# Designing a minibinder against elongation factor 1-beta

The target is elongation factor 1-beta.

Target sequence: MRFYWAIKLLEGMSMGKHFVLAITDVMPEGVLSDDEMEELKAKLEEALKPLDTVIEVCKFEPVAFGLKKFKMRLKIPEELEGGTQPVEDALEAVDGIQRAEIGMVSRI

Starting minibinder: VSKEIIEFLEYIYEQLKIIKDALEHGHLSPEERSDLKSLADANENAAYQLFEIITGKGEKYRKIMKKFPRREKLIKLIKLVKETIENAKNN

Co-folded model of the target and the binder:
């Protein structure tokens, strides 16, 4: 009985949260090894923490001339002030980032 | 300035023009548009490396170019690549 109330409370908390999934390209300023890409990814994660934004999926995609990009799926709170723009700005502000752009957005 | 470096800049010049035209006039899927933007970024990055070799100003240009919207930046970059090629051939 008491455990049932805890489950109902958790269900209500979950139903009150709204998120956006955002497919995001992040281009570094230079050619990076996979280890350097992992280090830069960690900096991107830290930059997103104040925005309550999580990197759910991150792939390293080759582009050209040895350059790779991050192809990311971000989970962003729908209530975030300013929408997705602060997320792009935070990613682009990380040292060593040439461009960050959210392309495709869907609600969950 | 070596012939190979000039030829690489000429390649970048032609690629940036093609990409710019496709982004402005093409009927692109979201994936095609994303891929072209990524190719533009890669050519831009390569251009700055070559500018650094040729003029010592590649990183300065990178910082200056960051403040422009993508379309304006692409126009300016194409112009800068062409000017750099011409100066390298004339000196």
């Amino acid at each position: 009985m008491r455990f049932y109330w805890a489950i109902k409370l958790l269900e209500g908390m979950s139903m009150g949260k709204h998120f956006v999934l955002a497919i995001t390209d992040v281009m570094p300023e230079g050619v990076l090894s996979d280890d350097e890409m992992e280090e830069l990814k960690a900096k991107l994660e830290e930059a997103l923490k104040p925005l309550d934004t999580v990197i759910e999926v991150c792939k390293f995609e080759p582009v050209a001339f040895g350059l790779k990009k991050f192809k990311m799926r971000l989970k962003i709170p729908e209530e975030l002030e300013g929408g997705t723009q602060p997320v792009e700005d935070a990613l682009e502000a990380v040292d060593g980032i040439q461009r960050a752009e959210i392309g495709m957005v869907s609600r969950i | 300035v070596s012939k190979e470096i000039i030829e690489f800049l000429e390649y970048i010049y032609e690629q940036l023009k093609i990409i710019k035209d496709a982004l402005e006039h093409g009927h692109l899927s979201p994936e095609e548009r994303s891929d072209l933007k990524s190719l533009a970024d890669a050519n831009e990055n390569a251009a700055y490396q070559l500018f650094e070799i040729i003029t010592g100003k590649g990183e300065k240009y990178r910082k200056i170019m960051k403040k422009f919207p993508r379309r304006e930046k692409l126009i300016k970059l194409i112009k800068l690549v062409k000017e750099t090629i011409e100066n390298a051939k004339n000196n």

All structures and binding effects described here are computed, not measured.

Mutant 1. K73Y is predicted to destabilize the complex relative to the starting design, our first reference. K73, on the binder's fourth helix, has no steady contact with the target, and the tyrosine version cannot be placed with confidence. The contacts offer no explanation.

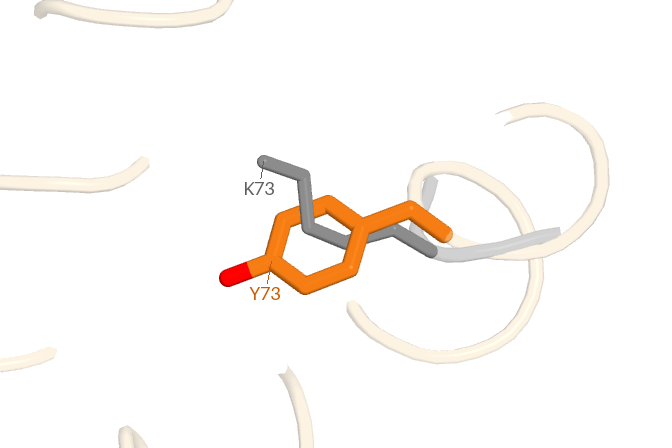
K73Y overlaid on the reference pose, with no target residue close enough to draw; close-ups show old side chains in gray, new ones in orange and target residues in blue. In every panel, a dashed line is a polar contact in that particular model; the text goes by what most predictions agree on, which may be fewer bonds.

Mutant 2. With K37N, the prediction is a less stable complex. K37, on the binder's second helix, lies against the target's E101 and forms a salt bridge with it. Asparagine is shorter and neutral, so losing that charge pair is a likely cause, though the mutant's pose is uncertain.

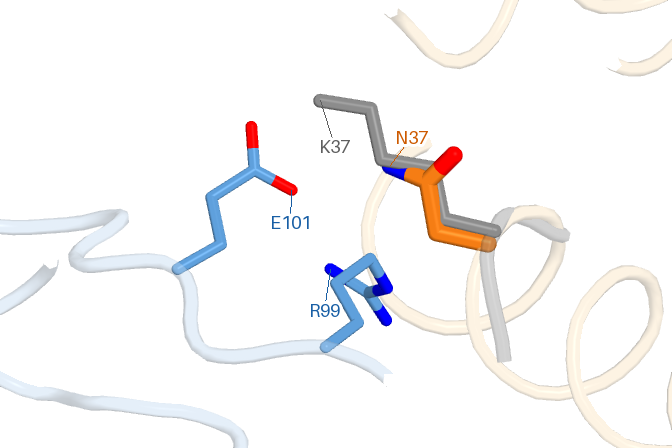
K37N overlaid on the reference pose, with target R99 and E101.

Mutant 3. Y11T/K37Q/A42M/N45R is also predicted to destabilize the complex. In the reference, binder Y11 and A42 rest on the target's F65, K37 pairs with target E101, and N45 hydrogen-bonds to the backbone of target E29. The mutations disturb all of these sites at once and leave no reliable pose, so none can be singled out.

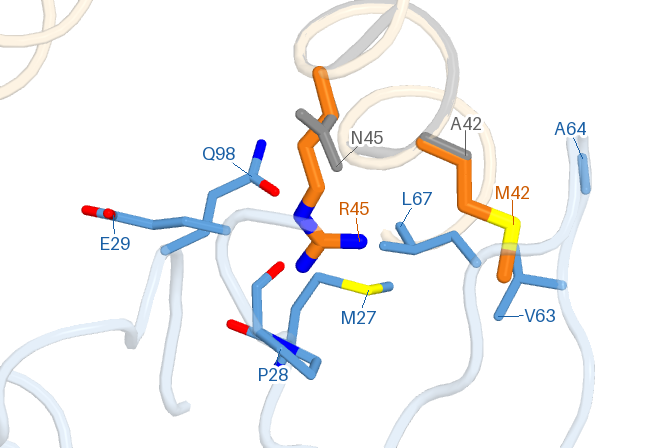
A42M and N45R overlaid on the reference pose, with target residues including E29, V63, L67 and Q98.

Mutant 4. N45V is predicted to stabilize the complex. On the second helix, N45 touches the target's L67 and hydrogen-bonds to the backbone of E29. Valine gives up that bond and packs against target E29, L67 and Q98, while binder D41 loses its contacts with Q98. A compact nonpolar side chain apparently suits this spot better than an amide. This mutant becomes the reference.

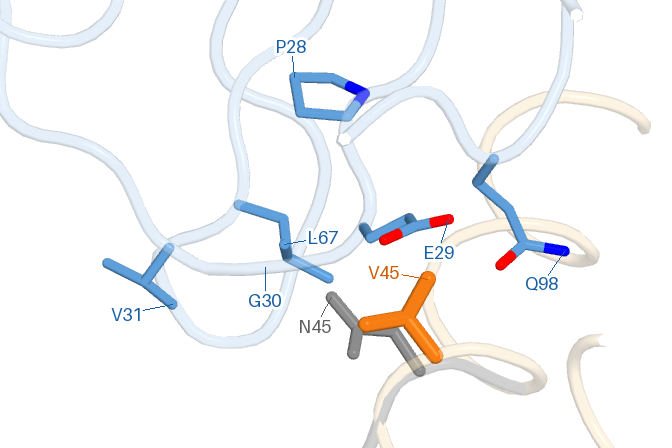
N45V with surrounding target residues, including E29, L67 and Q98.

Mutant 5. N43I lowers the predicted stability of the complex. Both side chains at this second-helix position touch the target's F65, but with isoleucine, binder Y11 and A42 lose their hold on the ring. Binder K73 also comes near the similarly charged target R99. A greasy residue looks attractive beside a phenylalanine, yet this branched one may disrupt its neighbors' packing.

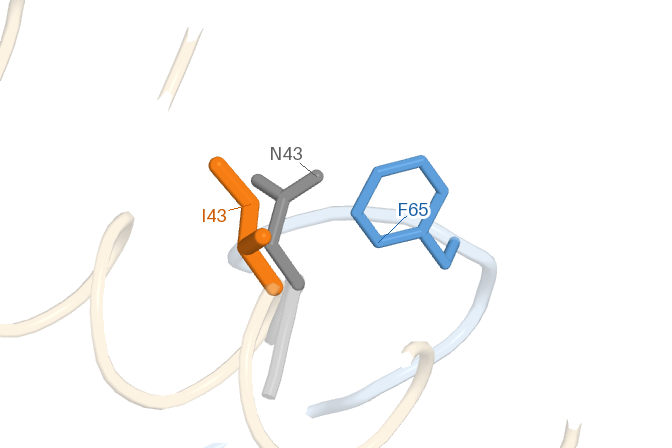
N43I beside target F65.

Mutant 6. K37E is predicted to destabilize the complex sharply. It replaces the positive partner of the target's E101 with a negative one. No trustworthy pose emerges, but turning attraction into repulsion would explain a heavier penalty than the neutral asparagine incurs.

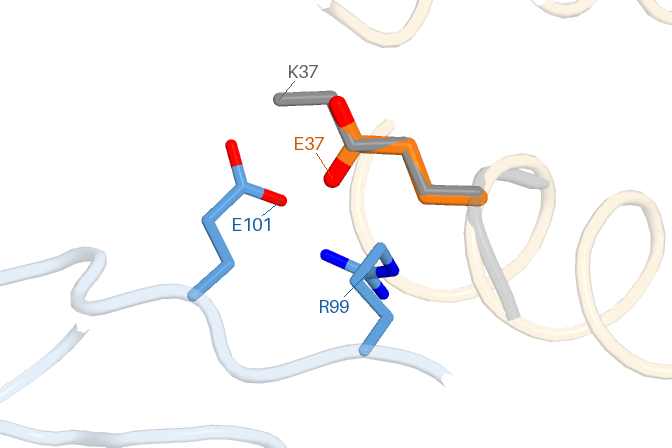
K37E overlaid on the reference pose, with target R99 and E101.

Mutant 7. For Y11P, the model predicts a destabilized complex. Y11, on the binder's first helix, packs against the target's F65. Proline makes no lasting contact, and binder F8 and A42 also leave F65. Besides removing an aromatic ring, proline may distort the helix, since it has no backbone NH to donate a hydrogen bond.

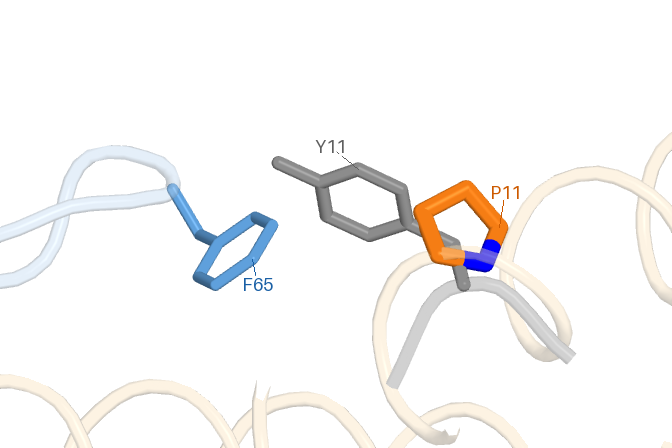
Y11P beside target F65.

Mutant 8. V45A is predicted to stabilize the complex. Alanine only grazes the target's E29, L67 and Q98, where valine packs against them, but binder D41 regains its backbone hydrogen bond with Q98. The smaller side chain may let the helix settle into a better position. A45 is carried into the new reference.

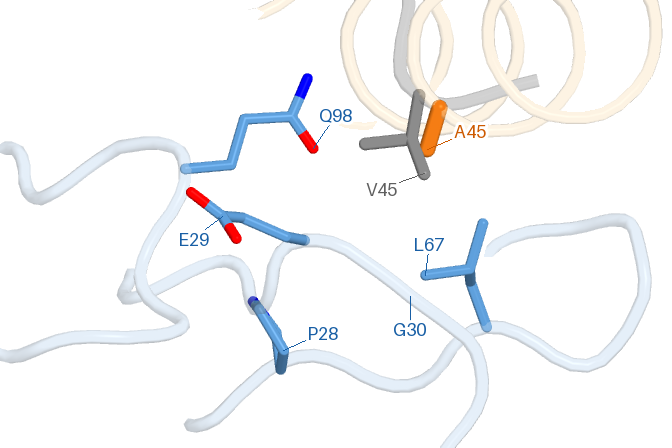
V45A with surrounding target residues, including E29, L67 and Q98.

Mutant 9. A large predicted loss of stability follows K37A/A42M/A45R/R62E. The binder loses its salt bridge to target E101, gains bulk at two small positions on the second helix, and puts an acid where R62, on the third helix, touches the acidic target E29. Any of these could hurt, and the pose is too uncertain to tell them apart.

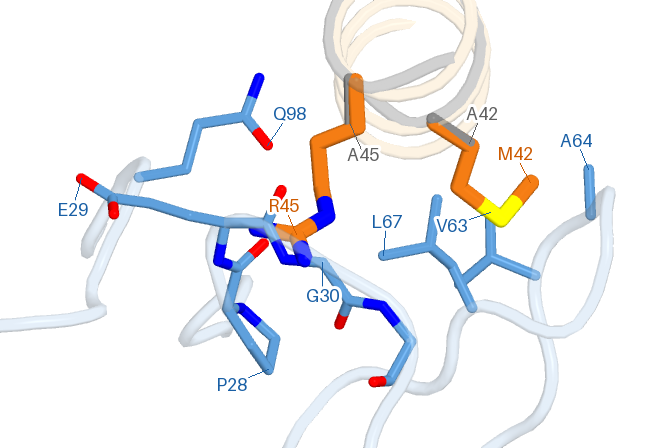
A42M and A45R overlaid on the reference pose, with target residues including E29, V63, L67 and Q98.

Mutant 10. R70F is predicted to destabilize the complex severely. R70 sits in a binder loop against the target's R99, so removing its positive charge might seem helpful. Instead, the phenylalanine version has no dependable pose. The reference contacts do not explain this, though the loop may need a flexible, polar residue.

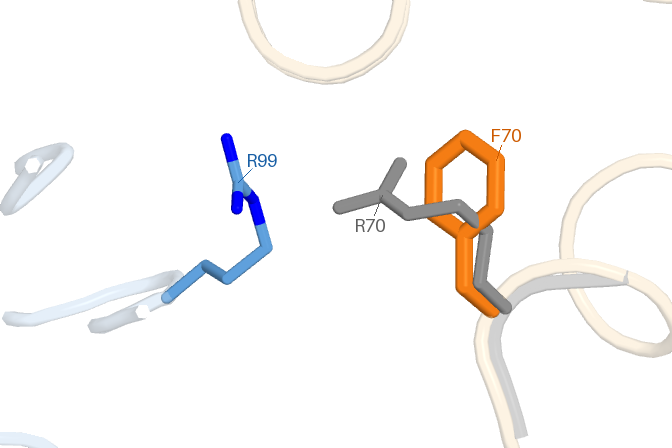
R70F overlaid on the reference pose, with target R99.

Mutant 11. K73Y, now on the A45 reference, leaves predicted stability about the same. Unlike the lysine, the tyrosine packs against the target's R99. Salt bridges form from binder D35 to target K69 and from binder E44 to R99, while binder R70 leaves R99 and A42 leaves target F65. The gains and losses may cancel, and the reference stays. The contrast with mutant 1 suggests that this mutation's effect depends on its background.

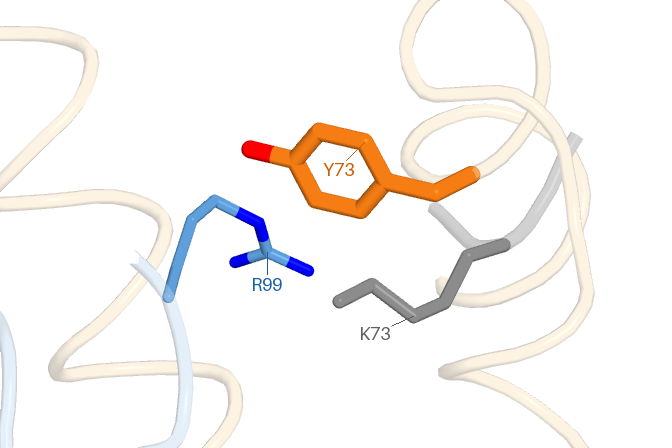
K73Y beside target R99.

Mutant 12. D35H makes little difference to the predicted stability of the complex. D35, on the second helix, lies near the target's E61, another acid, while histidine has no steady target contact. Relieving that repulsion seems to be worth little, and D35 stays.

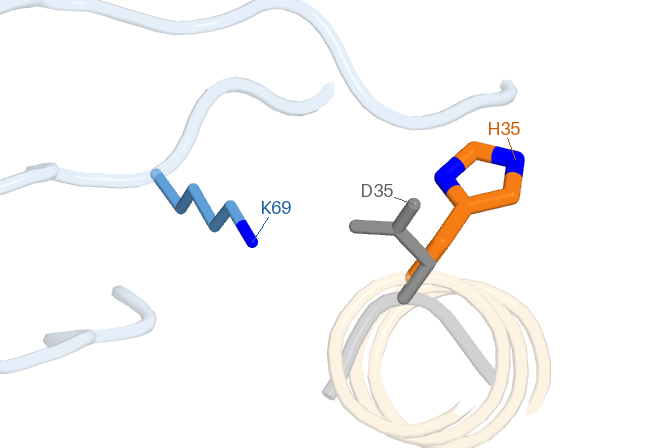
D35H with target K69.

Mutant 13. S38W/E44K/R62K/R70Q is predicted to destabilize the complex greatly. In the reference, binder S38 fits against the target's V63 and hydrogen-bonds to K69, E44 hydrogen-bonds to target Q98, and R62 and R70 touch target E29 and R99, respectively. Tryptophan could crowd the serine's site, and K44 could repel target R99. With combined mutations and an unresolved pose, these remain guesses.

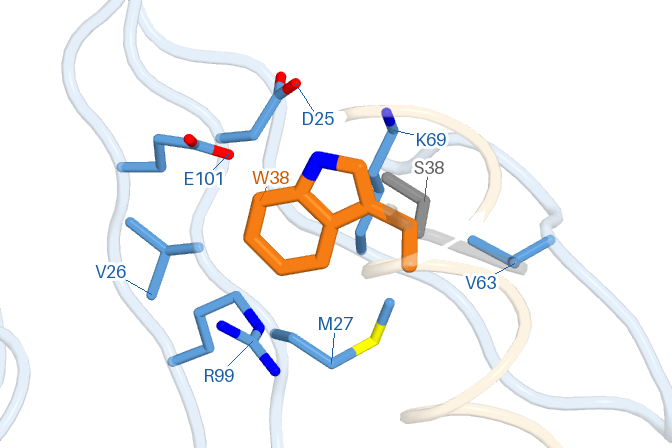
S38W overlaid on the reference pose, with target residues including M27, V63 and K69.

Mutant 14. Together, F8L/K37R/A45V/K73Y are predicted to stabilize the complex. On the first helix, L8 lacks F8's steady contact with the target's F65. R37 preserves the salt bridge to target E101, V45 packs against target E29, L67 and Q98, and Y73 lies on target R99. Binder E44 gains a salt bridge to R99, while D41 loses its own, along with its backbone bond to Q98. Neither valine over alanine nor Y73 helps alone in the earlier comparisons, so the credit belongs to the set. All four mutations enter the reference.

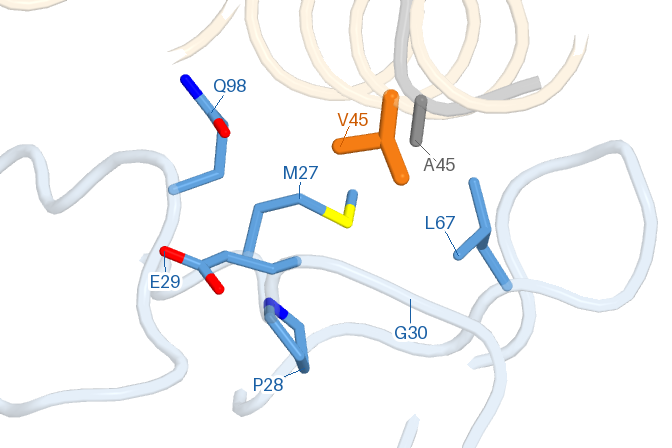
A45V with surrounding target residues, including E29, L67 and Q98.

Mutant 15. K79P yields a further predicted stabilization of the complex. Neither residue at this fourth-helix position has a steady target contact. Elsewhere, binder K66 comes to rest on the target's Q98, and binder F68 gains a backbone hydrogen bond with target R99. Proline usually strains a helix, so the benefit is probably indirect, perhaps through a shift of the preceding loop. This mutant is the new reference.

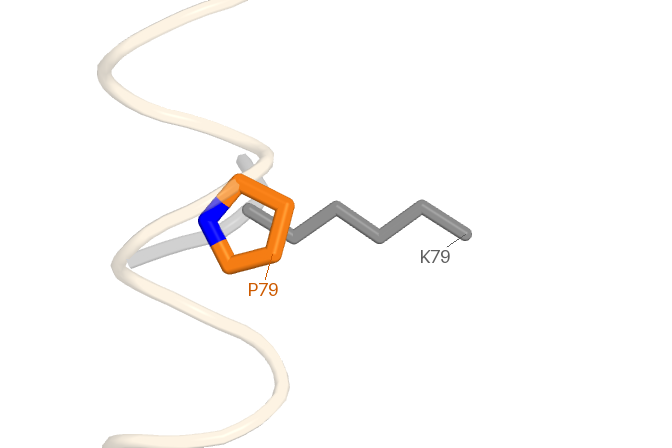
K79P, with no target residue close enough to draw.

Mutant 16. M65K is predicted to destabilize the complex markedly. M65, on the third helix, makes a backbone hydrogen bond with the target's R99. Lysine instead bonds to the backbone of target Q98 and brings a positive charge close to R99. Binder D41 regains its salt bridge to R99, but E44 and K66 lose contacts with Q98, and R62 loses its salt bridge to target E29. Repulsion may be unsettling the whole network.

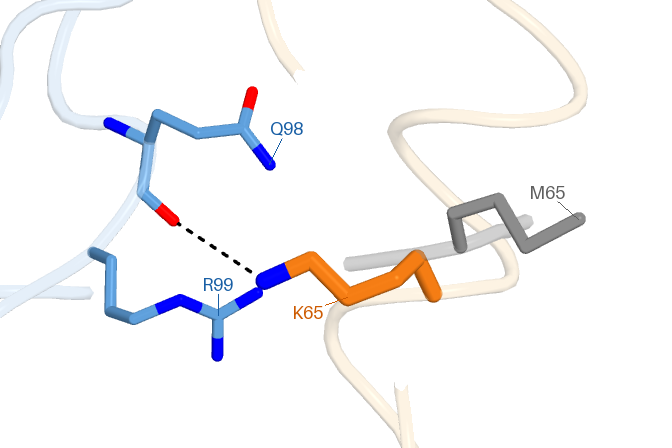
M65K with target Q98 and R99.

Mutant 17. The conservative swap D41E gives a complex predicted to be less stable. Both acids pack against the target's M27 and R99 from the second helix, but the longer glutamate also approaches target E101. One extra methylene seems enough to introduce repulsion.

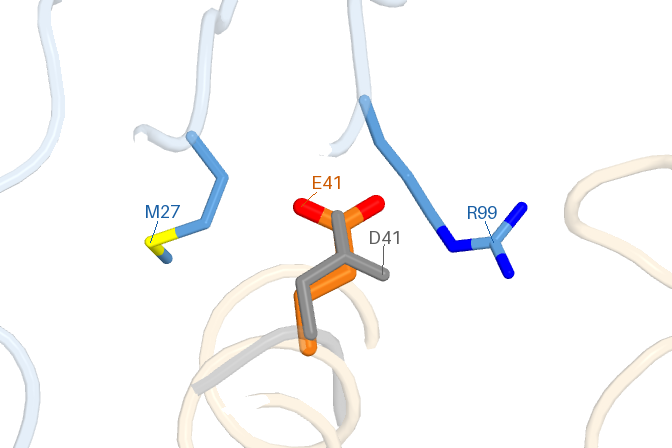
D41E with target M27 and R99.

Mutant 18. S34R has essentially no predicted effect on stability. S34, on the second helix, hydrogen-bonds to the target's D25, whereas arginine packs against target I23, G103 and M104. This looks like an even trade, and the reference is unchanged.

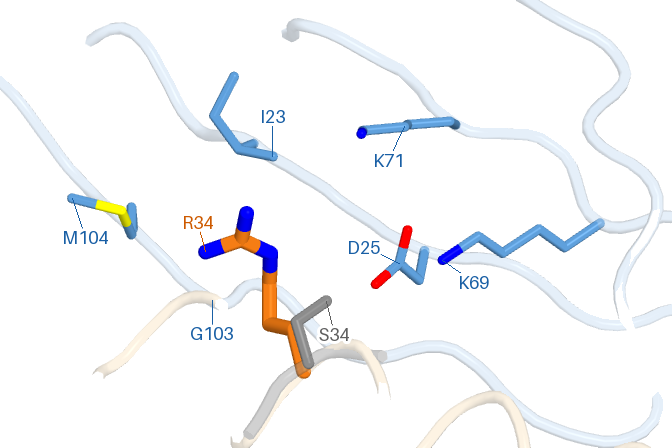
S34R with target residues including I23, D25, G103 and M104.

The best design overall is mutant 15, which carries F8L/K37R/N45V/K73Y/K79P relative to the start. Its complex is predicted to be far more stable than the starting one, and its interface is modelled with confidence.

Final sequence: VSKEIIELLEYIYEQLKIIKDALEHGHLSPEERSDLRSLADANEVAAYQLFEIITGKGEKYRKIMKKFPRREYLIKLIPLVKETIENAKNN

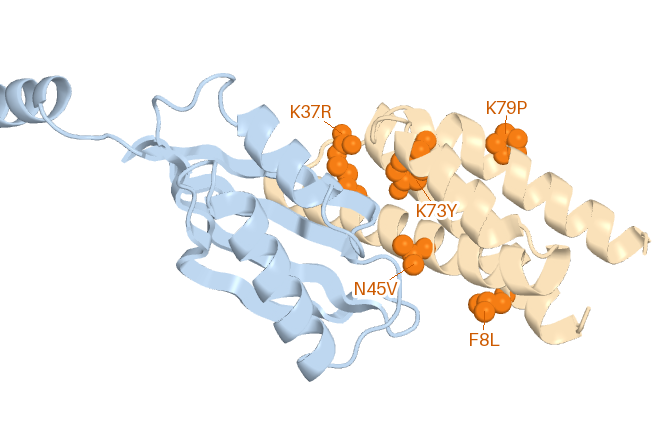
The final complex, with the target in pale blue, the binder in pale orange and side chains that differ from the start as orange spheres.

The predictions favor a binder that surrounds the target's F65 and matches the charges around R99 and E101. In the final model, binder L8, Y11, I12, N43 and A46 all contact F65, although L8's contact varies between models. Keeping Y11 and N43 is favored over proline at 11 or isoleucine at 43. Position 45, facing target E29, L67 and Q98, prefers a small nonpolar side chain, with the choice of alanine or valine possibly depending on the rest of the design.

Target E101 calls for a long, positive lysine or arginine at binder position 37, and it also pairs with binder R70 in the final model. Around target Q98 and R99, the favored arrangement has a short acid at 41, glutamate at 44, uncharged methionine at 65 and tyrosine at 73, with proline at 79 apparently helping from a distance. Binder R62 pairs with target E29, and S38 hydrogen-bonds to target K69. Positions 34 and 35 tolerate the changes tried. The clearest things to avoid, according to the predictions, are a negative charge at 37, a positive charge at 65, a longer acid at 41 and phenylalanine in place of R70.